Interviewer: The target is the transcriptional regulator Dnr: MEFQRVHQQLLQSHHLFEPLSPVQLQELLASSDLVNLDKGAYVFRQGEPAHAFYYLISGCVKIYRLTPEGQEKILEVTNERNTFAEAMMFMDTPNYVATAQAVVPSQLFRFSNKAYLRQLQDNTPLALALLAKLSTRLHQRIDEIETLSLKNATHRVVRYLLTLAAHAPGENCRVEIPVAKQLVAGHLSIQPETFSRIMHRLGDEGIIHLDGREISILDRERLECFE

The starting design is a 91-residue minibinder: MSKEFKKFLKLLKKILSKVNSKGDEKFAKIINDNDIAMIIGFIREGLAEISNKEDGELIMEVIEKLGPFTKNEEIKKALKKLLEEIKKKIQ

Predicted complex (target, then binder):
């Protein structure tokens, strides 16, 4: 009772199980097995029929393919409270495409692919929750990439301005953009709109002043550190 | 195919169209192999419910845009197989 209650709570922190009601989780667990493995024991081997996915309660599992020469190409190392092989379930792949082997003594839940897919088919709230998680994850990753791209663009603009200023050693660092802003953006491999936004941010913060094609660098130290 | 899943596919298509799919490791992180596998699972669940050409074309377009985001040969095989199944269904 204590063991099952603790592990059910841990299972429901995982995204594949989080949307299940207590009744639905019990139905899934009723068709599942608890598997205990010694170090080096196989969970499954490449080519075996793929009927299950797994949740690692304790231990560590390596997932690899064998090359024709017999070398292990490690694809993944699975740690506690994570699943593996669920991709085979979603793709309906008939046989495991890799070998899963315990690196240390390990304990796992083995879940029936058919039982989980039946829950997905018959349980609209589960399907909606998984879709919502996918949507959220996609938005987060796009935001991260856009943030990194903006940081890269900002560094390119800052370096460009500092390069221009290096040839104008006066205290009132006035520099001239030698060509149209669109051509400068193209040279820096950034969108003209992005270039304009970065220049306006620099202006709004008082780091530069824009007057047509002339740029006054008002605070060189802040320019060098601008992000 | 459920209304919610169709809405998700349209959103995904827009996102994938905005991202330049060059096979760069940076762009591959937008959607990982587990995400693609789950999307395949949802499409497979709804295959019998594809009743019109428009829905089938949306799914095929998404499948084609997903291909560049994976280097996993098993996922590529699954995407190709799914594409062929949908083509047969809507002809």
């Amino acid at each position: 009772m204590e063991f099952q209650r603790v592990h059910q709570q841990l299972l429901q922190s995982h995204h594949l199980f989080e949307p299940l009601s207590p009744v639905q989780l019990q139905e899934l667990l009723a068709s599942s097995d608890l598997v205990n493995l010694d170090k080096g024991a196989y969970v499954f081997r490449q080519g075996e029929p793929a009927h299950a996915f797994y949740y690692l309660i304790s231990g560590c599992v390596k997932i690899y393919r064998l090359t024709p020469e017999g070398q292990e190409k490690i694809l993944e190392v699975t740690n506690e409270r994570n699943t593996f092989a669920e991709a085979m379930m979603f793709m309906d792949t008939p046989n495991y495409v890799a070998t899963a082997q315990a690196v240390v003594p390990s304990q796992l839940f083995r879940f029936s692919n058919k039982a989980y897919l039946r829950q997905l088919q018959d349980n609209t709230p589960l399907a909606l929750a998984l879709l919502a998680k996918l949507s959220t994850r996609l938005h987060q990753r796009i935001d991260e990439i856009e943030t990194l791209s903006l940081k890269n663009a900002t560094h390119r603009v800052v370096r460009y301005l500092l390069t221009l200023a290096a040839h104008a050693p006066g205290e009132n660092c006035r520099v001239e953009i030698p060509v149209a802003k669109q051509l400068v953006a193209g040279h820096l491999s950034i969108q003209p709109e992005t270039f304009s936004r970065i220049m306006h941010r620099l202006g709004d913060e008082g780091i530069i002043h824009l007057d047509g094609r002339e740029i006054s660098i008002l605070d060189r130290e802040r320019l060098e550190c601008f992000e | 195919m459920s209304k919610e899943f169709k809405k998700f596919l349209k959103l995904l298509k827009k996102i994938l169209s905005k991202v330049n799919s060059k096979g760069d490791e940076k762009f591959a992180k937008i959607i990982n192999d587990n995400d693609i596998a789950m999307i395949i699972g949802f499409i497979r669940e709804g295959l019998a419910e594809i009743s019109n050409k428009e829905d089938g074309e949306l799914i095929m377009e998404v499948i084609e845009k997903l291909g560049p985001f994976t280097k996993n040969e098993e996922i590529k095989k699954a995407l190709k197989k799914l594409l062929e199944e949908i083509k047969k269904k809507i002809q």

How does it sit?

Designer: All structures and outcomes here come from computation, not measurement. The binder's first helix lies along the target's helical stretch from L128 to I142. Its second helix sets hydrophobic side chains against target F90, M91 and L130, and forms salt bridges from D35 to target R137 and R141, and from R44 to target D92. The fourth helix also reaches M91. Each trial is compared with the parent, the best design so far.

Interviewer: The first trial combines I30Q and A78W. Does it hold the target more tightly?

Designer: Seemingly not; its predicted grip loosens greatly, and no reliable pose emerges. In the parent, loop residue I30 rests on target I145, and A78, in the fourth helix, on M91. Glutamine may be too polar or tryptophan too bulky, but their effects can't be separated.

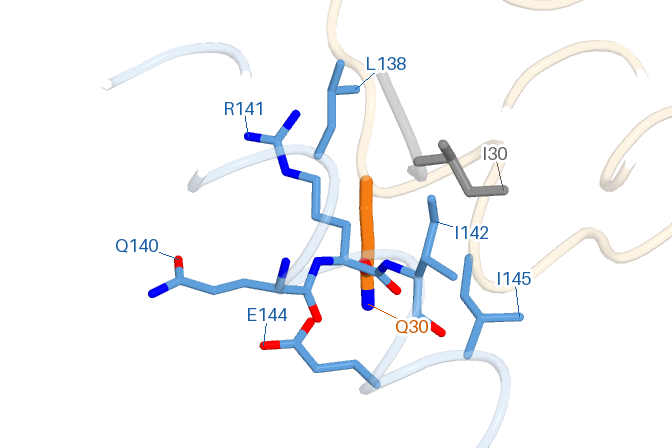
I30Q, overlaid on the parent's pose near target I142 and I145, with the old side chain gray, the new one orange and target residues blue. Throughout, dashed lines are the polar contacts of just the one model drawn; the discussion ignores those that don't recur across predictions.

Interviewer: Does M38E, in the second helix, outperform the parent?

Designer: No, they are predicted to perform alike, so the parent stays. Methionine touches target F90 and L134. Glutamate keeps F90 and trades L134 for a hydrogen bond to H15 and a salt bridge to R137. The polar gains plausibly offset the lost packing.

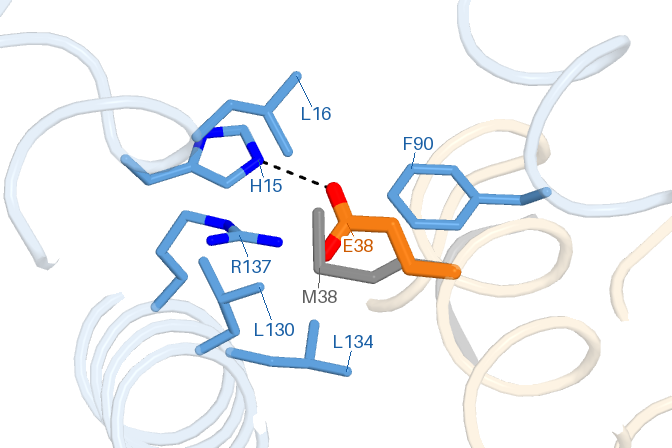
M38E among target H15, F90, L134 and R137.

Interviewer: Does F8V, in the first helix, hurt binding?

Designer: Yes, the prediction is that it does. The phenylalanine spans target L131, L134, S135 and L138, whereas valine reaches only L131. Contacts shift elsewhere too, and binder R44 loses its salt bridge. This patch appears to need a large side chain.

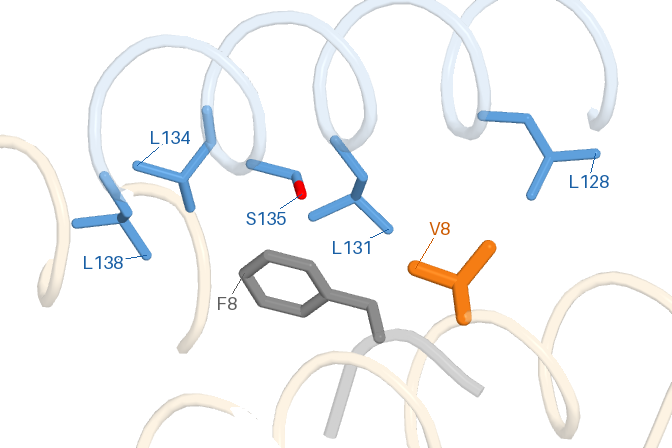
F8V beside target L131, L134, S135 and L138.

Interviewer: How would you rate E4K for affinity?

Designer: Negative, going by the prediction. Both side chains lie against target L128 from the first helix, so the contacts don't explain it. The charge reversal may matter.

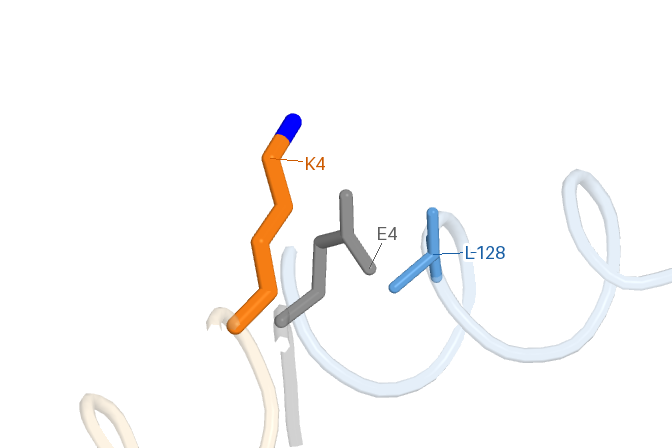
E4K next to target L128.

Interviewer: Do K26H, A37V and R44Y together tighten the hold?

Designer: Seemingly not; the modelled hold is far weaker, with no dependable pose. The parent's loop residue K26 only grazes the target, while A37 nestles against target A87 and M91, and R44 pairs with D92. Valine could crowd that spot, and tyrosine lacks the charge for a salt bridge, but neither is tested alone.

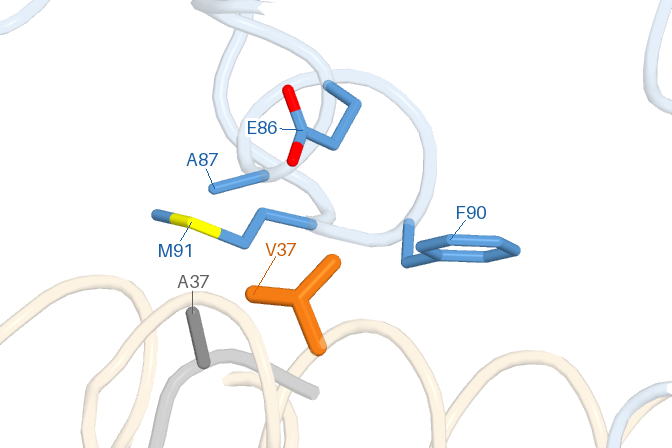
A37V near target A87, F90 and M91.

Interviewer: Does a variant with L16M, D35E and F42L outperform the parent?

Designer: Yes, it is predicted to, and it becomes the parent. Position 16 makes no steady target contact either way. E35 keeps the aspartate's contact with target L134 and both arginine bridges. L42 meets the same target L120, A127, L130 and L131 as phenylalanine. A longer acid or smaller hydrophobe might fit more comfortably, but the contacts reveal no clear cause.

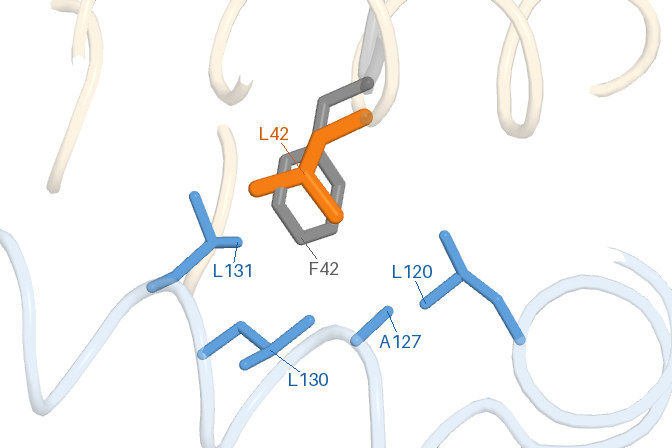
F42L against target L120, A127, L130 and L131.

Interviewer: Do L11A, K18R and E35I hurt binding?

Designer: Yes, heavily, in the prediction, and the binder has no trustworthy placement. In the parent's first helix, L11 touches target H139 and K18 brushes E146. Isoleucine at 35 cannot pair with target R137 and R141, which is a likely cost, though shortening L11 could contribute.

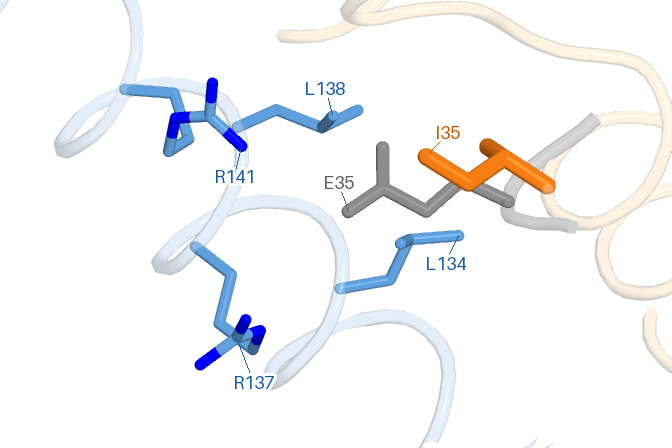
E35I beside target L134, R137 and R141.

Interviewer: How does M38Y rate?

Designer: Strongly negative for predicted affinity, with no convincing pose. The parent's methionine lies against target F90. Since glutamate is tolerated here, polarity seems an unlikely culprit; the rigid, bulky ring probably doesn't fit.

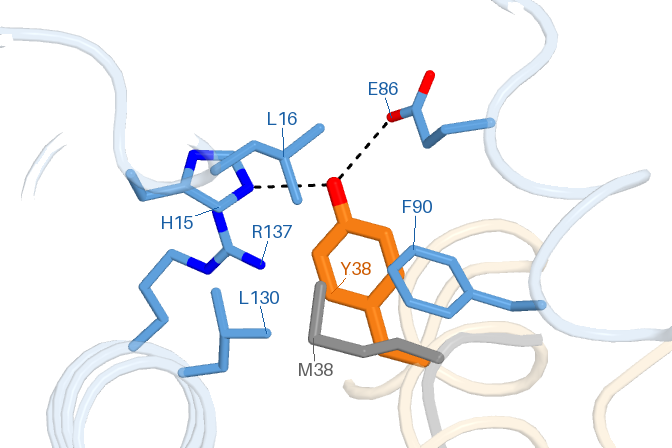
M38Y among target H15, F90, L130 and R137.

Interviewer: Does F5V, in the first helix, give a tighter grip?

Designer: Seemingly not; the predicted grip stays similar, and the parent stands. Phenylalanine contacts target L131, while valine contacts L128, and binder K26 picks up target I145 and S149. An aromatic ring looks dispensable at position 5.

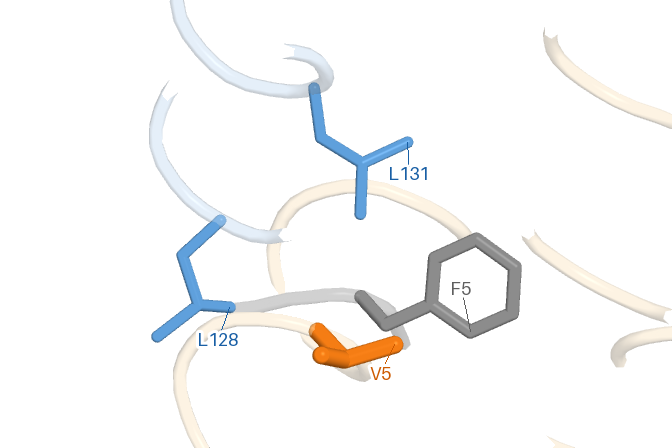
F5V near target L128 and L131.

Interviewer: Does I15G outperform the parent?

Designer: Yes, by the prediction, and it is carried forward. Isoleucine rests on target I142, which glycine hardly reaches. However, binder L11 now meets L138 and I142, and binder K18 also meets I142. Glycine usually destabilizes a helix, but removing the side chain may let this one settle closer.

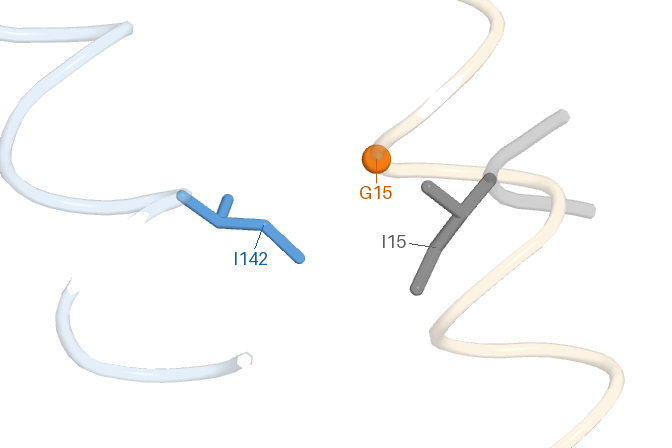
I15G opposite target I142.

Interviewer: Does L66M hurt binding?

Designer: No, predicted binding is essentially unchanged, and the mutation isn't kept. This third-helix position has no lasting target contact with either side chain.

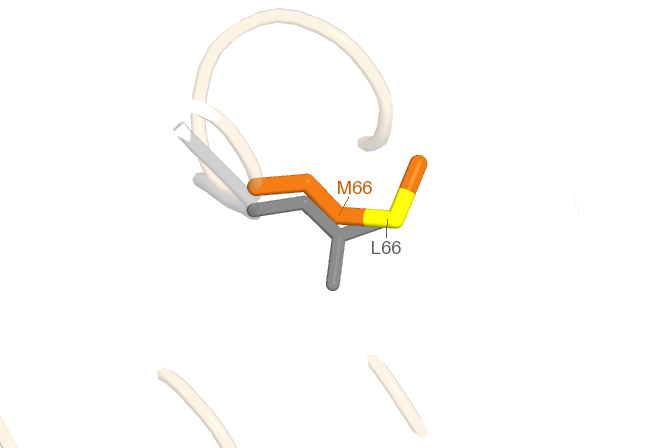
L66M, with no target residue near enough to draw.

Interviewer: How would you rate F5M together with M38E?

Designer: Positive for predicted affinity, so this is the new parent. M5 keeps the phenylalanine's contact with target L131. E38 gives up the methionine's contacts with L130 and L134, retains F90 and hydrogen-bonds to H15. M38E alone made no difference in an earlier parent, so the gain could come from F5M, the pairing or the changed surroundings.

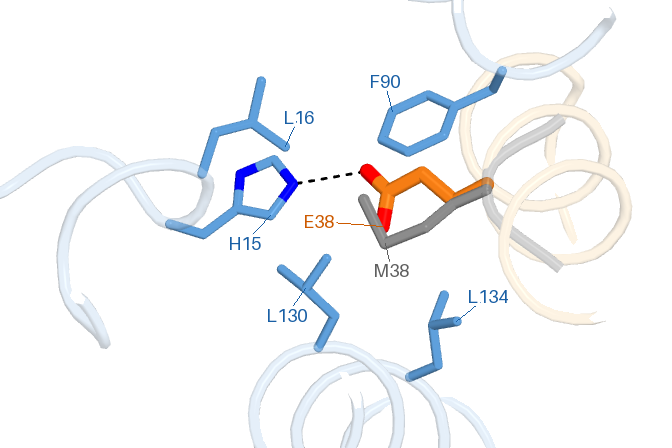
M38E beside target H15, F90, L130 and L134.

Interviewer: Do V19A and K26V make it hold on more tightly?

Designer: Seemingly not; the computed grip is similar, so the parent stays. Position 19, in the first helix, only skims target I145 before and after, and neither loop residue at 26 engages the target steadily. There is apparently little to lose at either.

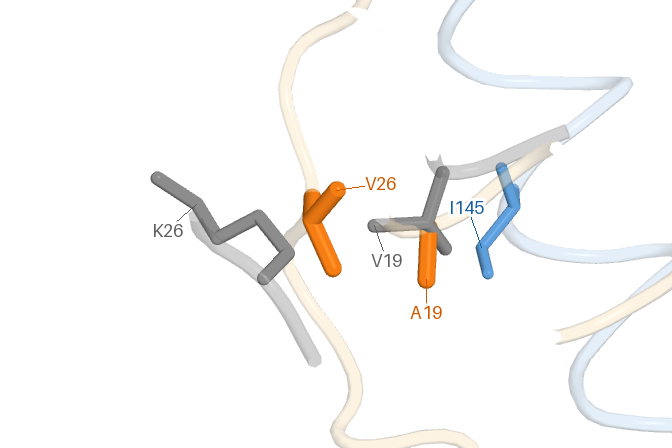
V19A and K26V near target I145.

Interviewer: Does E35K with E45A outperform the parent?

Designer: No, it is predicted to underperform badly, and the pose shifts. K35 touches target L134 and L138 but loses both salt bridges, bringing positive charge near the arginines. In the same helix, E45 contacts target L117, L120 and Q121, hydrogen-bonding to the last, whereas alanine just grazes T124 and A127. Charge repulsion and lost reach could both contribute.

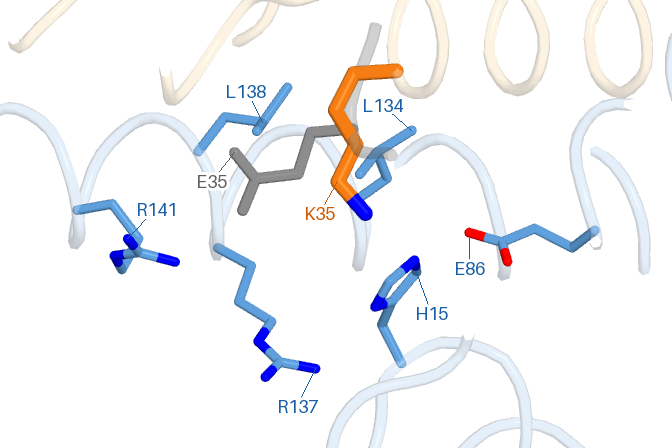
E35K among target L134, R137, L138 and R141.

Interviewer: Do A37F and R44Q hurt binding?

Designer: Yes, predicted binding suffers severely, and no credible pose remains. Phenylalanine may not fit where alanine meets target A87 and M91, and glutamine cannot replace the arginine's salt bridge to D92. Both trials that alter these positions change them together, so either could be responsible.

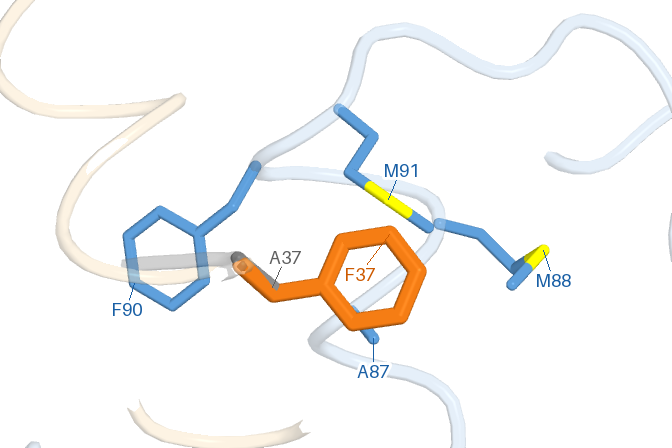
A37F, overlaid on the parent's pose near target A87, F90 and M91.

Interviewer: Which design is best overall?

Designer: The one carrying F5M, I15G, L16M, D35E, M38E and F42L, which is predicted to bind far better than the start, with a confidently modelled interface.

Its sequence is: MSKEMKKFLKLLKKGMSKVNSKGDEKFAKIINDNEIAEIIGLIREGLAEISNKEDGELIMEVIEKLGPFTKNEEIKKALKKLLEEIKKKIQ

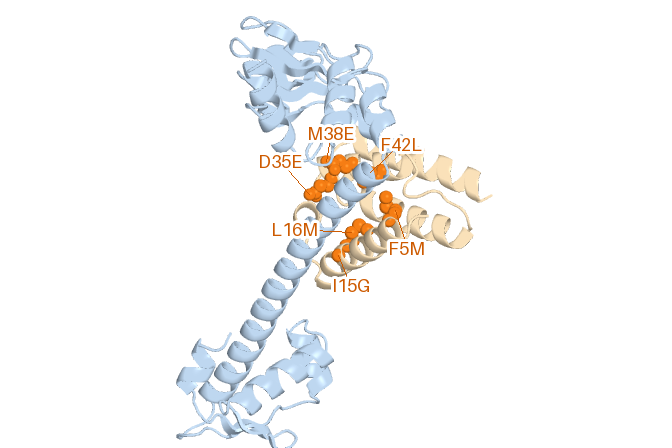
The final complex, with the target pale blue, the binder pale orange and side chains that differ from the start as orange spheres.

Interviewer: What does this target want from a binder?

Designer: The predictions favor hydrophobic coverage from target L131 to I145, supplied by a large side chain at binder position 8 along with L11 and I30. Glycine at 15 seems to help neighboring residues reach that surface. Leucine suffices at 42, position 5 accepts several hydrophobes, and 38 takes a flexible methionine or glutamate against target F90.

Around that packing, they favor an acid at 35 facing target R137 and R141, arginine at 44 facing D92, glutamate at 45 reaching Q121, and alanines at 37 and 78 against M91, although those preferences rest on combined mutations. The clearest things to avoid are valine in place of F8, lysine in place of E4, and tyrosine at 38.